# Mutating an antibody against a HepT family toxin

The target is a HepT family RNase, the toxin of a type VII toxin-antitoxin system from Gammaproteobacteria. The sequence used may represent only one domain.

Target sequence: MILAEKLESLRKCVRRLEEKRAASIAELRADQDRQDILTLNLTRAVQLCVDMATHMLTTTEEPAPATMGEAFDGLAHLGLIDSTLQTQLKAAVGFRNVAIHNYQ

Starting antibody Fv: VH: QVQLVQSGAEVKKPGASVKVSCKASGYTLTSFVIHWVRQAPGQRLEWMGWIQHELGSTRYSQKFQDRVTITRDTSTTTAYMELSSLRSEDTAVYYCALFIRSSGGTLTNIWGQGTMVTVSS VL: DIVMTQSPDSLAVSLGERATINCKSSQSLEYSSNGKNYLAWYQQKPGQPPNLLIYWGSKRASGVPDRFSGSGSGTDFTLTISSLQAEDVAVYYCHQSYSDDRTFGGGTKVEIK

Co-folded model of the target and the binder:
């Protein structure tokens, strides 16, 4: 229920990102509406990943995460993601935090 | 007040399959992880795998991954463990278990009563 | 596979005395990302399923009496029962959940001397 709903929301974000992907950096720079749509959907996708991870950890022996990145540490330990993806997702949290700050 | 109730004892021939059920009751959440663990007579415990009940995702022990399938039915809040190509050394008690947290965040676990599976020729 | 080695295999202790059980893993159970040791202790009484006593090496599970304590880190862990009671007669297992392929120790049978 909760995980299934979040997963479907994540899929919608990914589909929207694919639809609005620019063919070049020049095209992206020239189109503010595209930039806004991509930024919104990317930051929401990252937040959904964190929310799903945190939810999965509450039913395991993993420590409760104190930060967004720690949620992915728990998933990596459970073997649900590998260490490469763990690192990439933690970097994506950094991007999301910068992006939210810039639009606030 | 969570309880795990397992299906009854089974007697099987070598080469057959067995499917053990584990029904969770007294629990209103649908998102939890069920572990399967077995114990042959006089032997240590062996972890077999787990299933995340809501999504159906699984992890298996390398020892069992070719013969074990863990599934669930969300409508009955029941997990299943099926072990195929049974051998006499598969004679064991099979347990399901889950972790829960108290209001203070302290962990504990709940175990099913166990299901004896006897494999004999 | 992470091999878990317990010692002793069995142990007889007088009521009210200290029981000490050791567990050694073939590799470190400390997860660098969070600093936790993924080592648990289980108690199994005759004819019953196991029961969680200790997790993360030293954290007592809900409802476990204070006489049970866990210590150690990395590869070497100890379960101590500070004052053995009659109801503590059981087999005790250490268990690692550091790797995907979780494993138990061979068990230590504790009896009243």
């Amino acid at each position: 229920m909760i995980l299934a709903e979040k997963l479907e929301s994540l899929r919608k974000c990914v589909r929207r990102l694919e639809e609005k992907r620019a063919a070049s950096i020049a095209e992206l720079r020239a189109d503010q509406d595209r930039q806004d749509i991509l930024t919104l959907n990317l930051t929401r996708a990252v937040q959904l990943c964190v929310d799903m991870a945190t939810h999965m950890l509450t039913t395991t022996e993993e420590p409760a995460p104190a930060t967004m990145g720690e949620a992915f540490d728990g998933l990596a330990h459970l073997g649900l993601i590998d260490s490469t993806l763990q690192t990439q997702l933690k970097a994506a949290v950094g991007f999301r935090n910068v992006a939210i700050h810039n639009y606030q | 007040q969570v309880q795990l109730v397992q299906s009854g004892a089974e007697v099987k021939k070598p080469g057959a399959s067995v499917k053990v059920s584990c029904k969770a009751s007294g629990y209103t959440l649908t998102s939890f992880v069920i572990h399967w663990v077995r114990q042959a007579p006089g032997q240590r415990l062996e972890w077999m795998g787990w299933i995340q009940h809501e999504l159906g995702s699984t992890r298996y022990s390398q020892k069992f991954q070719d013969r074990v399938t863990i599934t669930r039915d969300t409508s009955t809040t029941t997990a299943y463990m099926e072990l195929s190509s049974l051998r006499s050394e598969d004679t064991a008690v099979y347990y399901c278990a889950l972790f829960i947290r108290s209001s203070g965040g302290t962990l504990t676990n709940i175990w099913g009563q166990g299901t004896m599976v006897t494999v004999s020729s | 596979d992470i091999v878990m080695t317990q010692s002793p295999d069995s142990l007889a202790v007088s009521l009210g005395e200290r029981a000490t059980i050791n567990c050694k893993s073939s590799q470190s159970l400390e997860y660098s990302s969070n600093g936790k040791n993924y080592l648990a202790w289980y108690q199994q009484k005759p004819g019953q399923p196991p029961n969680l006593l200790i997790y993360w090496g030293s954290k007592r599970a809900s409802g476990v009496p204070d006489r049970f304590s866990g210590s150690g880190s990395g590869t070497d862990f100890t379960l101590t029962i500070s004052s053995l009671q009659a109801e503590d007669v059981a087999v005790y297992y250490c268990h690692q959940s550091y790797s995907d392929d979780r494993t138990f120790g061979g068990g230590t049978k504790v009896e009243i001397k």

The site comprises the target's N-terminus, helical His55 and Met56, an acidic loop from Thr59 to Pro63, and the stretch from Asp73 to Leu80. Numbering runs sequentially along each chain rather than following an antibody scheme.

All structures here are predictions, and every binding outcome is inferred from them, not measured. Each mutant is built on and compared with the baseline, the best design so far.

## Heavy-chain L55V/F99Y

Heavy-chain L55V/F99Y is predicted to improve binding and becomes the baseline. In CDR-H2, valine rests against target Met56, whereas leucine lay against Leu3. In CDR-H3, tyrosine keeps phenylalanine's contact with target Glu61 and adds Thr60. A hydroxyl-bearing ring may suit this polar loop, but either mutation could be responsible.

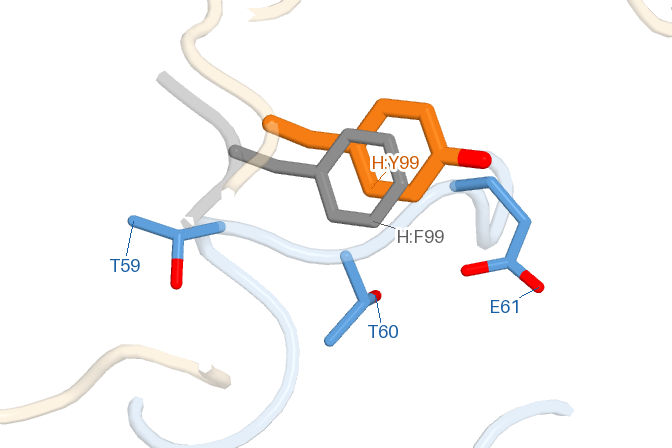
Heavy-chain F99Y beside target Thr59, Thr60 and Glu61, with the old side chain gray, the new one orange and target residues blue. Dashes in these pictures mark polar contacts in a single prediction; the description keeps to bonds found in a majority of the models.

## Heavy-chain S31K/V55N

A large predicted loss follows heavy-chain S31K/V55N, and the baseline stands. The serine in CDR-H1 hydrogen-bonded to target His55 and Thr59, while the valine touched Met56. The mutant cannot be placed reliably, so explanations are tentative: lysine may be too long, or asparagine too polar beside methionine.

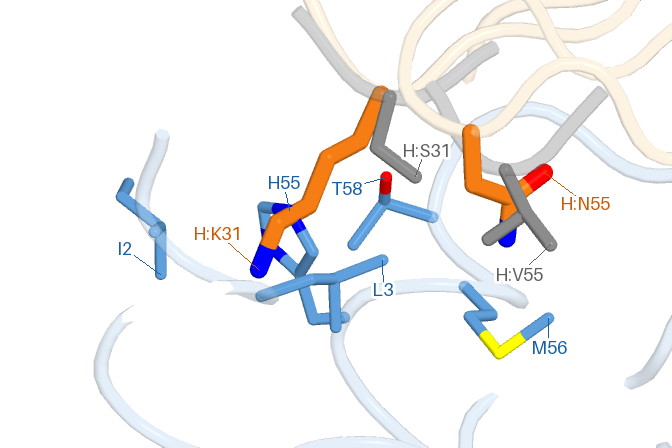
Heavy-chain S31K/V55N overlaid on the baseline pose, with target Leu3, His55 and Met56.

## Heavy-chain Y99F and light-chain Y38I

Heavy-chain Y99F with light-chain Y38I comes out far behind in the prediction, with no dependable binding geometry. The light-chain tyrosine, in CDR-L1, lay against target Glu61, Glu62 and His77 and hydrogen-bonded to Glu62, which isoleucine's side chain cannot do. Since Y99F merely restores the starting residue, Y38I is the likelier cause.

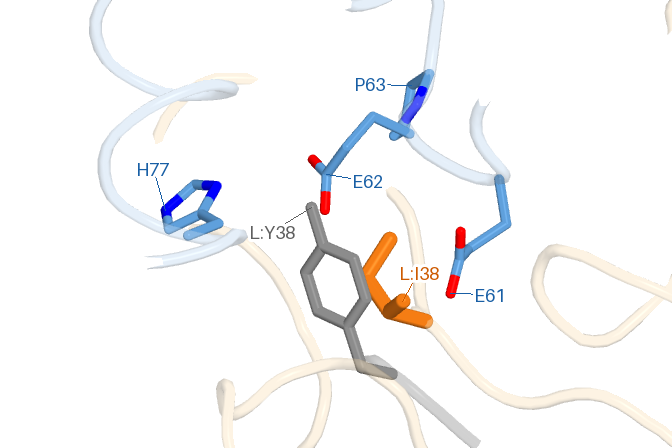
Light-chain Y38I with target Glu61, Glu62, Pro63 and His77.

## Heavy-chain V33L and light-chain Y38N

Predicted binding is essentially unchanged by heavy-chain V33L with light-chain Y38N, and neither is kept. Leucine in CDR-H1 settles against target Thr60 and Leu78, where valine only skimmed the loop. Asparagine gives up tyrosine's bond to target Glu62 and just brushes His77. Better packing on one chain may offset losses on the other.

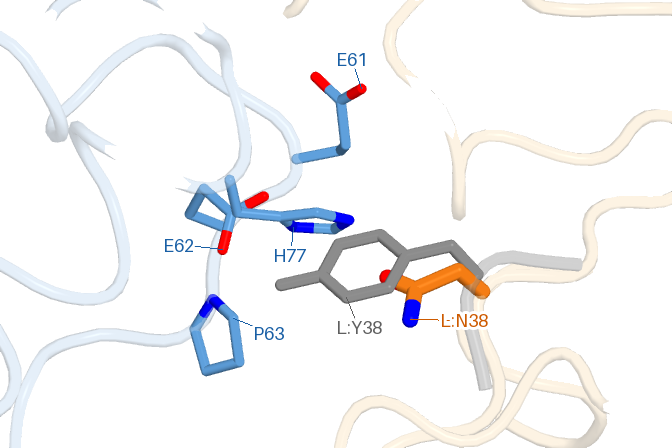
Light-chain Y38N near target Glu61, Glu62 and His77.

## Heavy-chain Y99D/L107R

Heavy-chain Y99D/L107R is predicted to impair binding and is discarded. Both CDR-H3 residues originally contacted target Glu61. Aspartate now puts a negative charge beside that glutamate, probably causing repulsion, while arginine lies against it as leucine did, without a compensating salt bridge.

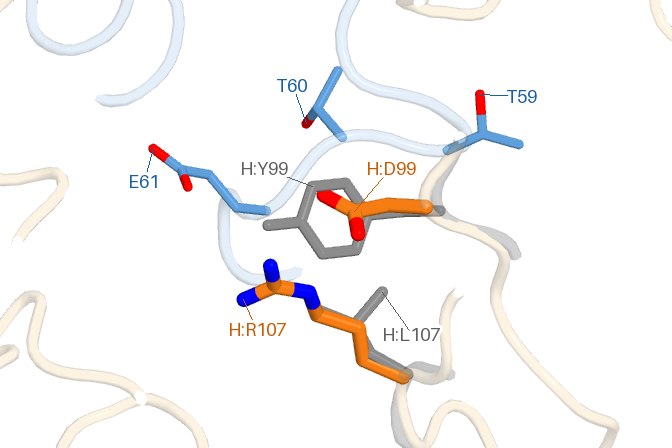
Heavy-chain Y99D/L107R beside target Thr59, Thr60 and Glu61.

## Heavy-chain S31K and light-chain Y31F

Combining heavy-chain S31K with light-chain Y31F brings a steep predicted loss, and the modelled complex is unreliable. Phenylalanine lacks the hydroxyl of a tyrosine that bonded to the backbone of target Asp73 and touched His77. Both S31K mutants fare badly, suggesting little room beside target His55, although neither isolates the lysine.

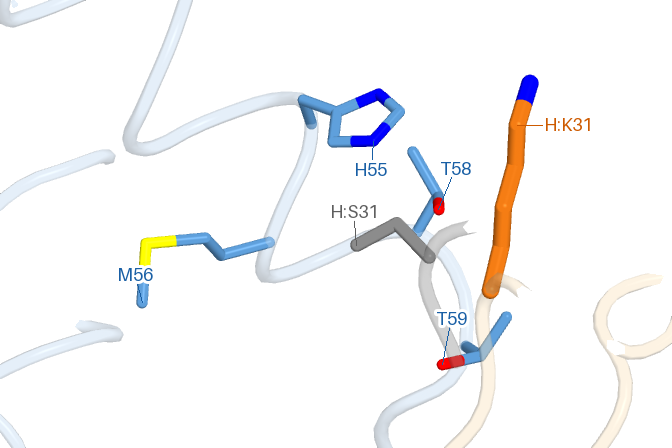
Heavy-chain S31K with target His55, Met56, Thr58 and Thr59.

## Heavy-chain S57Q and light-chain Y31G

Heavy-chain S57Q with light-chain Y31G falls behind in the prediction. Glutamine in CDR-H2 reaches target Leu80, which serine hardly met, and bonds to its backbone. Glycine, however, forfeits the tyrosine's hold on target Asp73 and His77, which seems to outweigh the new contact.

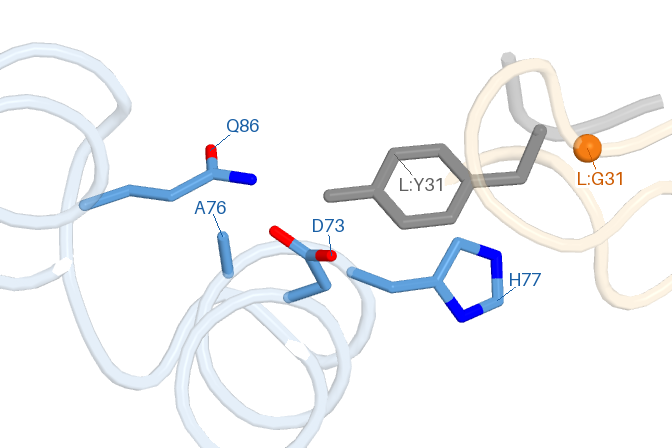
Light-chain Y31G near target Asp73, Ala76, His77 and Gln86.

## Heavy-chain Y99M and light-chain S33D

The prediction shows a loss for heavy-chain Y99M with light-chain S33D. Methionine only grazes the target loop that tyrosine rested on. Aspartate in CDR-L1 retains serine's bond to target Gln86 but brings a like charge close to Asp73, and light-chain Tyr31 loses its bond there. Poorer packing and repulsion may both contribute.

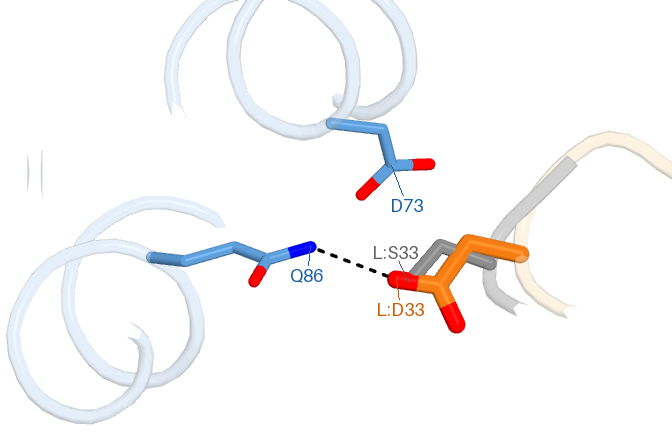
Light-chain S33D beside target Asp73 and Gln86.

## Heavy-chain Y99Q and light-chain Y38N

Heavy-chain Y99Q with light-chain Y38N is predicted to impair binding severely, leaving the antibody's placement uncertain. Two rings that flanked target Glu61 become amides. Y38N was tolerated alongside V33L, so the difference may lie in the glutamine, the absence of that leucine, or both.

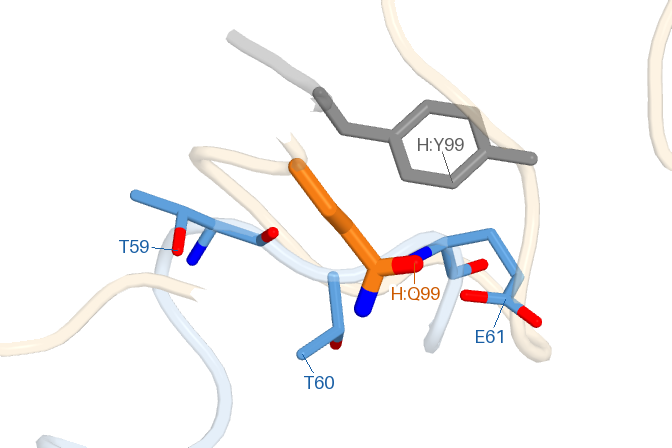
Heavy-chain Y99Q overlaid on the baseline pose, with target Thr59, Thr60 and Glu61.

## Heavy-chain F32Y/V33F

Heavy-chain F32Y/V33F yields a predicted gain and is carried forward. The new phenylalanine spans target Thr60, Leu78 and Leu80, a largely nonpolar patch that valine left mostly untouched. The new tyrosine meets target Thr59 more loosely than its predecessor, and light-chain Tyr31 loses its bond to target Asp73. Covering the leucines is the most plausible benefit.

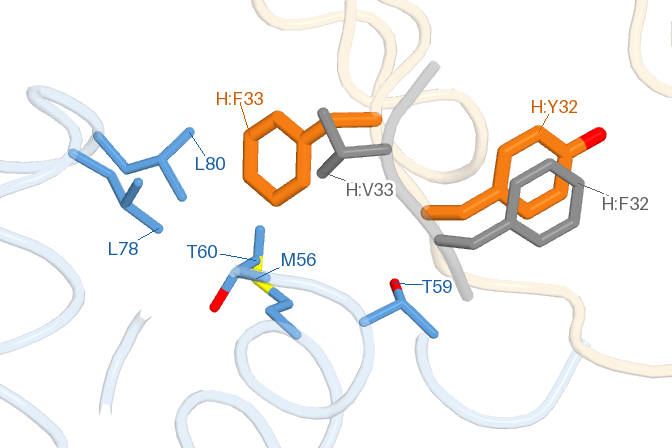
Heavy-chain F32Y/V33F with target Thr59, Thr60, Leu78 and Leu80.

## Heavy-chain S57T and light-chain K36E

Heavy-chain S57T with light-chain K36E is predicted to impair binding, so the baseline remains. Threonine, like serine, scarcely reaches target Leu80, and glutamate in CDR-L1 touches Pro63 as lysine did. Reversing a charge near the acidic loop may be costly, as may the loss of heavy-chain Trp50's contact with target Leu80.

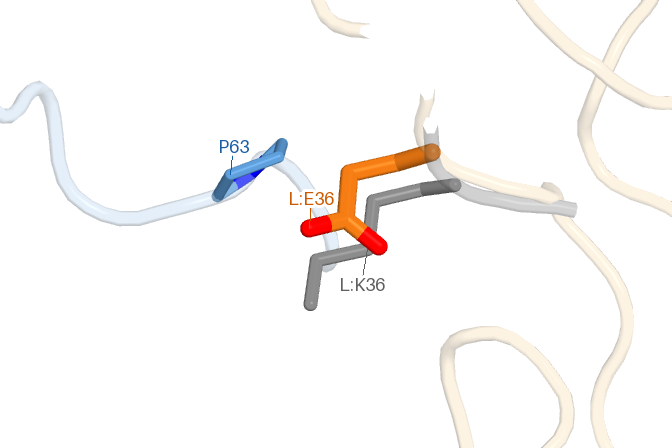
Light-chain K36E beside target Pro63.

## Light-chain W56V/D100W

Light-chain W56V/D100W comes out behind in the prediction. The original CDR-L2 tryptophan bonded to the backbone of target Glu61 and lay against Pro63; valine does neither, which probably explains the loss. The new tryptophan in CDR-L3 stays as peripheral to target His77, Leu78 and Gly79 as aspartate was.

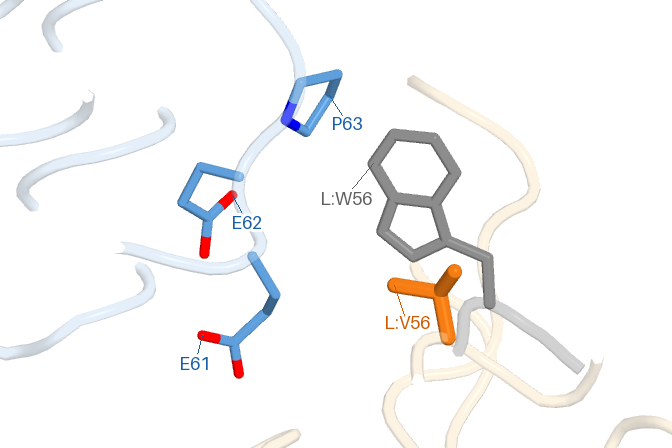
Light-chain W56V with target Glu61, Glu62 and Pro63.

## Heavy-chain L107N and light-chain Y38H

A large predicted loss accompanies heavy-chain L107N with light-chain Y38H. Asparagine abandons leucine's contact with target Glu61, and the shorter histidine fails to reproduce tyrosine's bond to Glu62. Light-chain Ser97 also stops bonding to target Glu61, suggesting a general loosening around the loop.

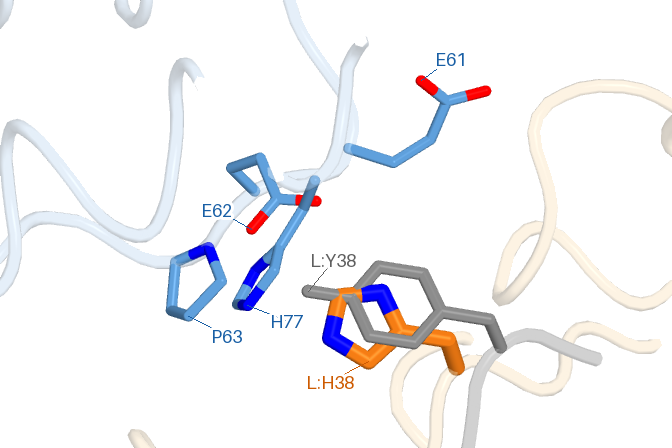
Light-chain Y38H near target Glu61, Glu62, Pro63 and His77.

## Heavy-chain V55M and light-chain K36Y

Heavy-chain V55M with light-chain K36Y finishes level in the prediction and is not adopted. Methionine trades valine's contact with target Met56 for Leu3, while tyrosine takes lysine's place against Pro63. Both positions appear to have some latitude, and the lysine's positive charge seems dispensable.

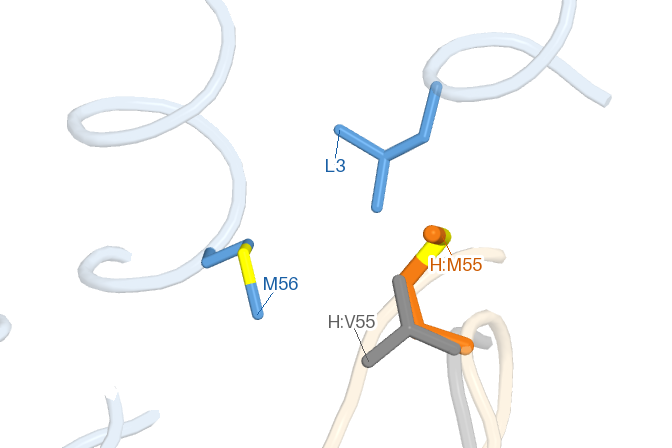
Heavy-chain V55M with target Leu3 and Met56.

## Heavy-chain Y99R and light-chain N34M

Heavy-chain Y99R with light-chain N34M trails far behind in the prediction. Arginine forms a salt bridge with target Glu61, which tyrosine only brushes in this baseline, and methionine in CDR-L1 adds Asp73 to asparagine's contact with Pro63. These apparently favorable contacts do not explain the result.

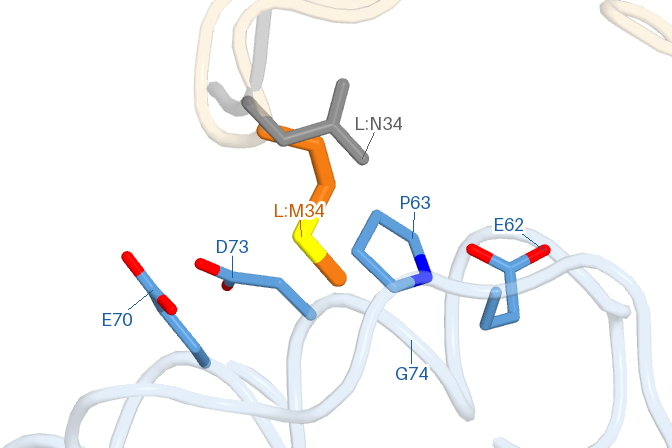
Light-chain N34M among target Glu62, Pro63, Glu70 and Asp73.

## Heavy-chain Y32F/H53S

Heavy-chain Y32F/H53S makes no appreciable difference to predicted binding, and the baseline is retained. Either ring only skims target Thr59, and neither histidine nor serine in CDR-H2 engages the target consistently. This tolerated reversion suggests that V33F supplied the earlier gain.

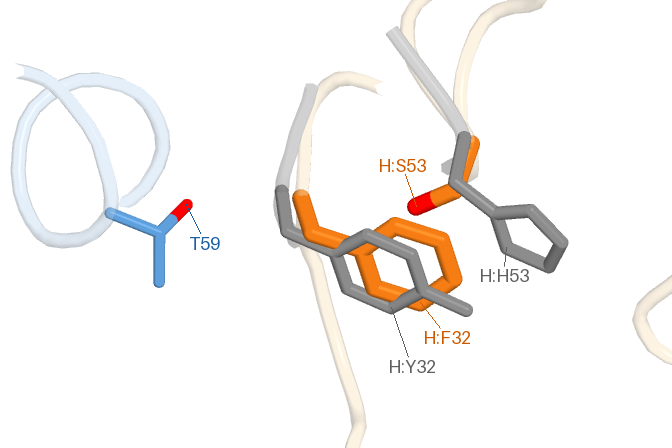
Heavy-chain Y32F/H53S with target Thr59.

## Light-chain Y98N/D100L

Light-chain Y98N/D100L comes out ahead in the prediction and becomes the baseline. Asparagine in CDR-L3 keeps the backbone bond to target His77 and adds one through its amide, while leucine, like aspartate, stays marginal. Light-chain Tyr31 regains its bond to target Asp73, though light-chain Ser97 loses its bond to target His77. The amide may help, as may removing an acidic residue, but the two are not separated.

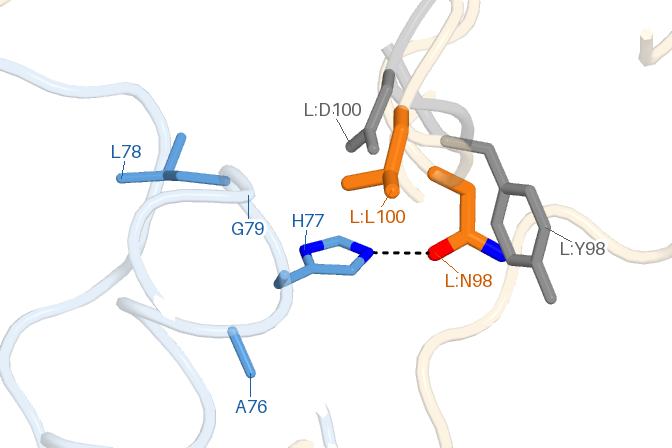
Light-chain Y98N/D100L beside target Ala76, His77, Leu78 and Gly79.

## Heavy-chain L107H and light-chain Y38R

Heavy-chain L107H with light-chain Y38R is predicted to impair binding greatly and is dropped. Arginine pairs with target Glu62 and bonds to His77, but lacks tyrosine's contact with Glu61, which histidine also covers less well than leucine. Light-chain Tyr31 disengages from target Asp73. Complementary charge apparently cannot make up for the poorer fit.

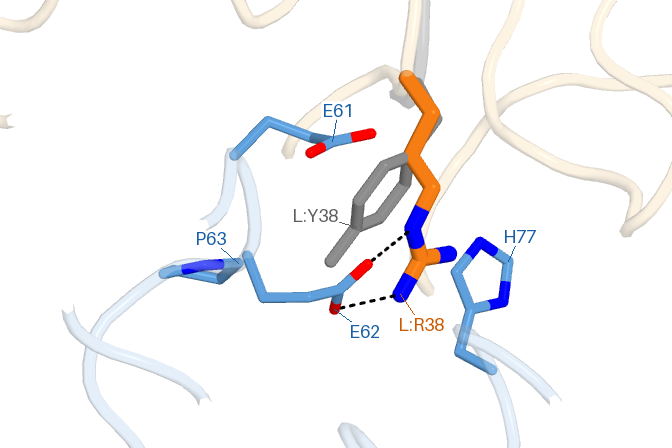
Light-chain Y38R with target Glu61, Glu62, Pro63 and His77.

## The final design and what the predictions favor

The best design carries heavy-chain F32Y/V33F/L55V/F99Y and light-chain Y98N/D100L. It comes out far ahead of the starting antibody in the prediction, with moderate confidence in the modelled interface.

Final antibody Fv: VH: QVQLVQSGAEVKKPGASVKVSCKASGYTLTSYFIHWVRQAPGQRLEWMGWIQHEVGSTRYSQKFQDRVTITRDTSTTTAYMELSSLRSEDTAVYYCALYIRSSGGTLTNIWGQGTMVTVSS VL: DIVMTQSPDSLAVSLGERATINCKSSQSLEYSSNGKNYLAWYQQKPGQPPNLLIYWGSKRASGVPDRFSGSGSGTDFTLTISSLQAEDVAVYYCHQSNSLDRTFGGGTKVEIK

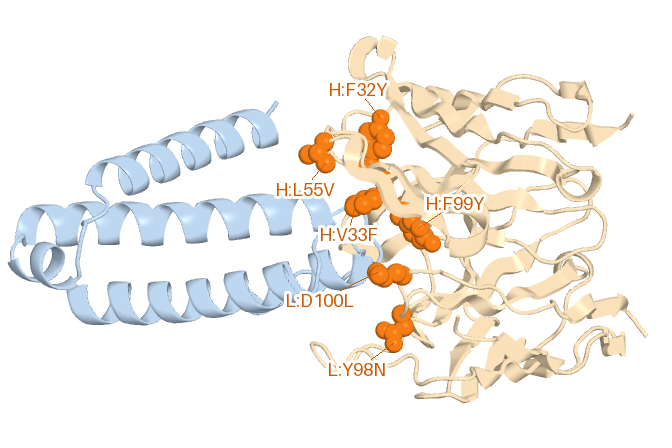
The final complex, with the target pale blue, the antibody pale orange and side chains that differ from the start as orange spheres.

Around the target's acidic loop, the predictions favor close packing supported by hydrogen bonds, supplied by light-chain Tyr38, Trp56 and Ser97 and heavy-chain Leu107, with an aromatic residue at heavy-chain position 99. Light-chain Arg102 pairs with target Glu61 and heavy-chain Arg101 bonds to the loop backbone, although neither was varied.

Elsewhere, they favor a large hydrophobic residue at heavy-chain position 33 over target Leu78 and Leu80, a nonpolar one at heavy-chain position 55, and the small heavy-chain Ser31 beside target His55. Target Asp73 and His77 suit neutral hydrogen-bonding partners, namely light-chain Tyr31, Ser33 and Asn98.

Because all mutations were paired, individual preferences remain inferences. The predictions argue against placing acidic residues near target Glu61, Pro63 or Asp73, stripping away the aromatic rings around the loop, or exchanging a well-fitted side chain for arginine simply to gain a salt bridge.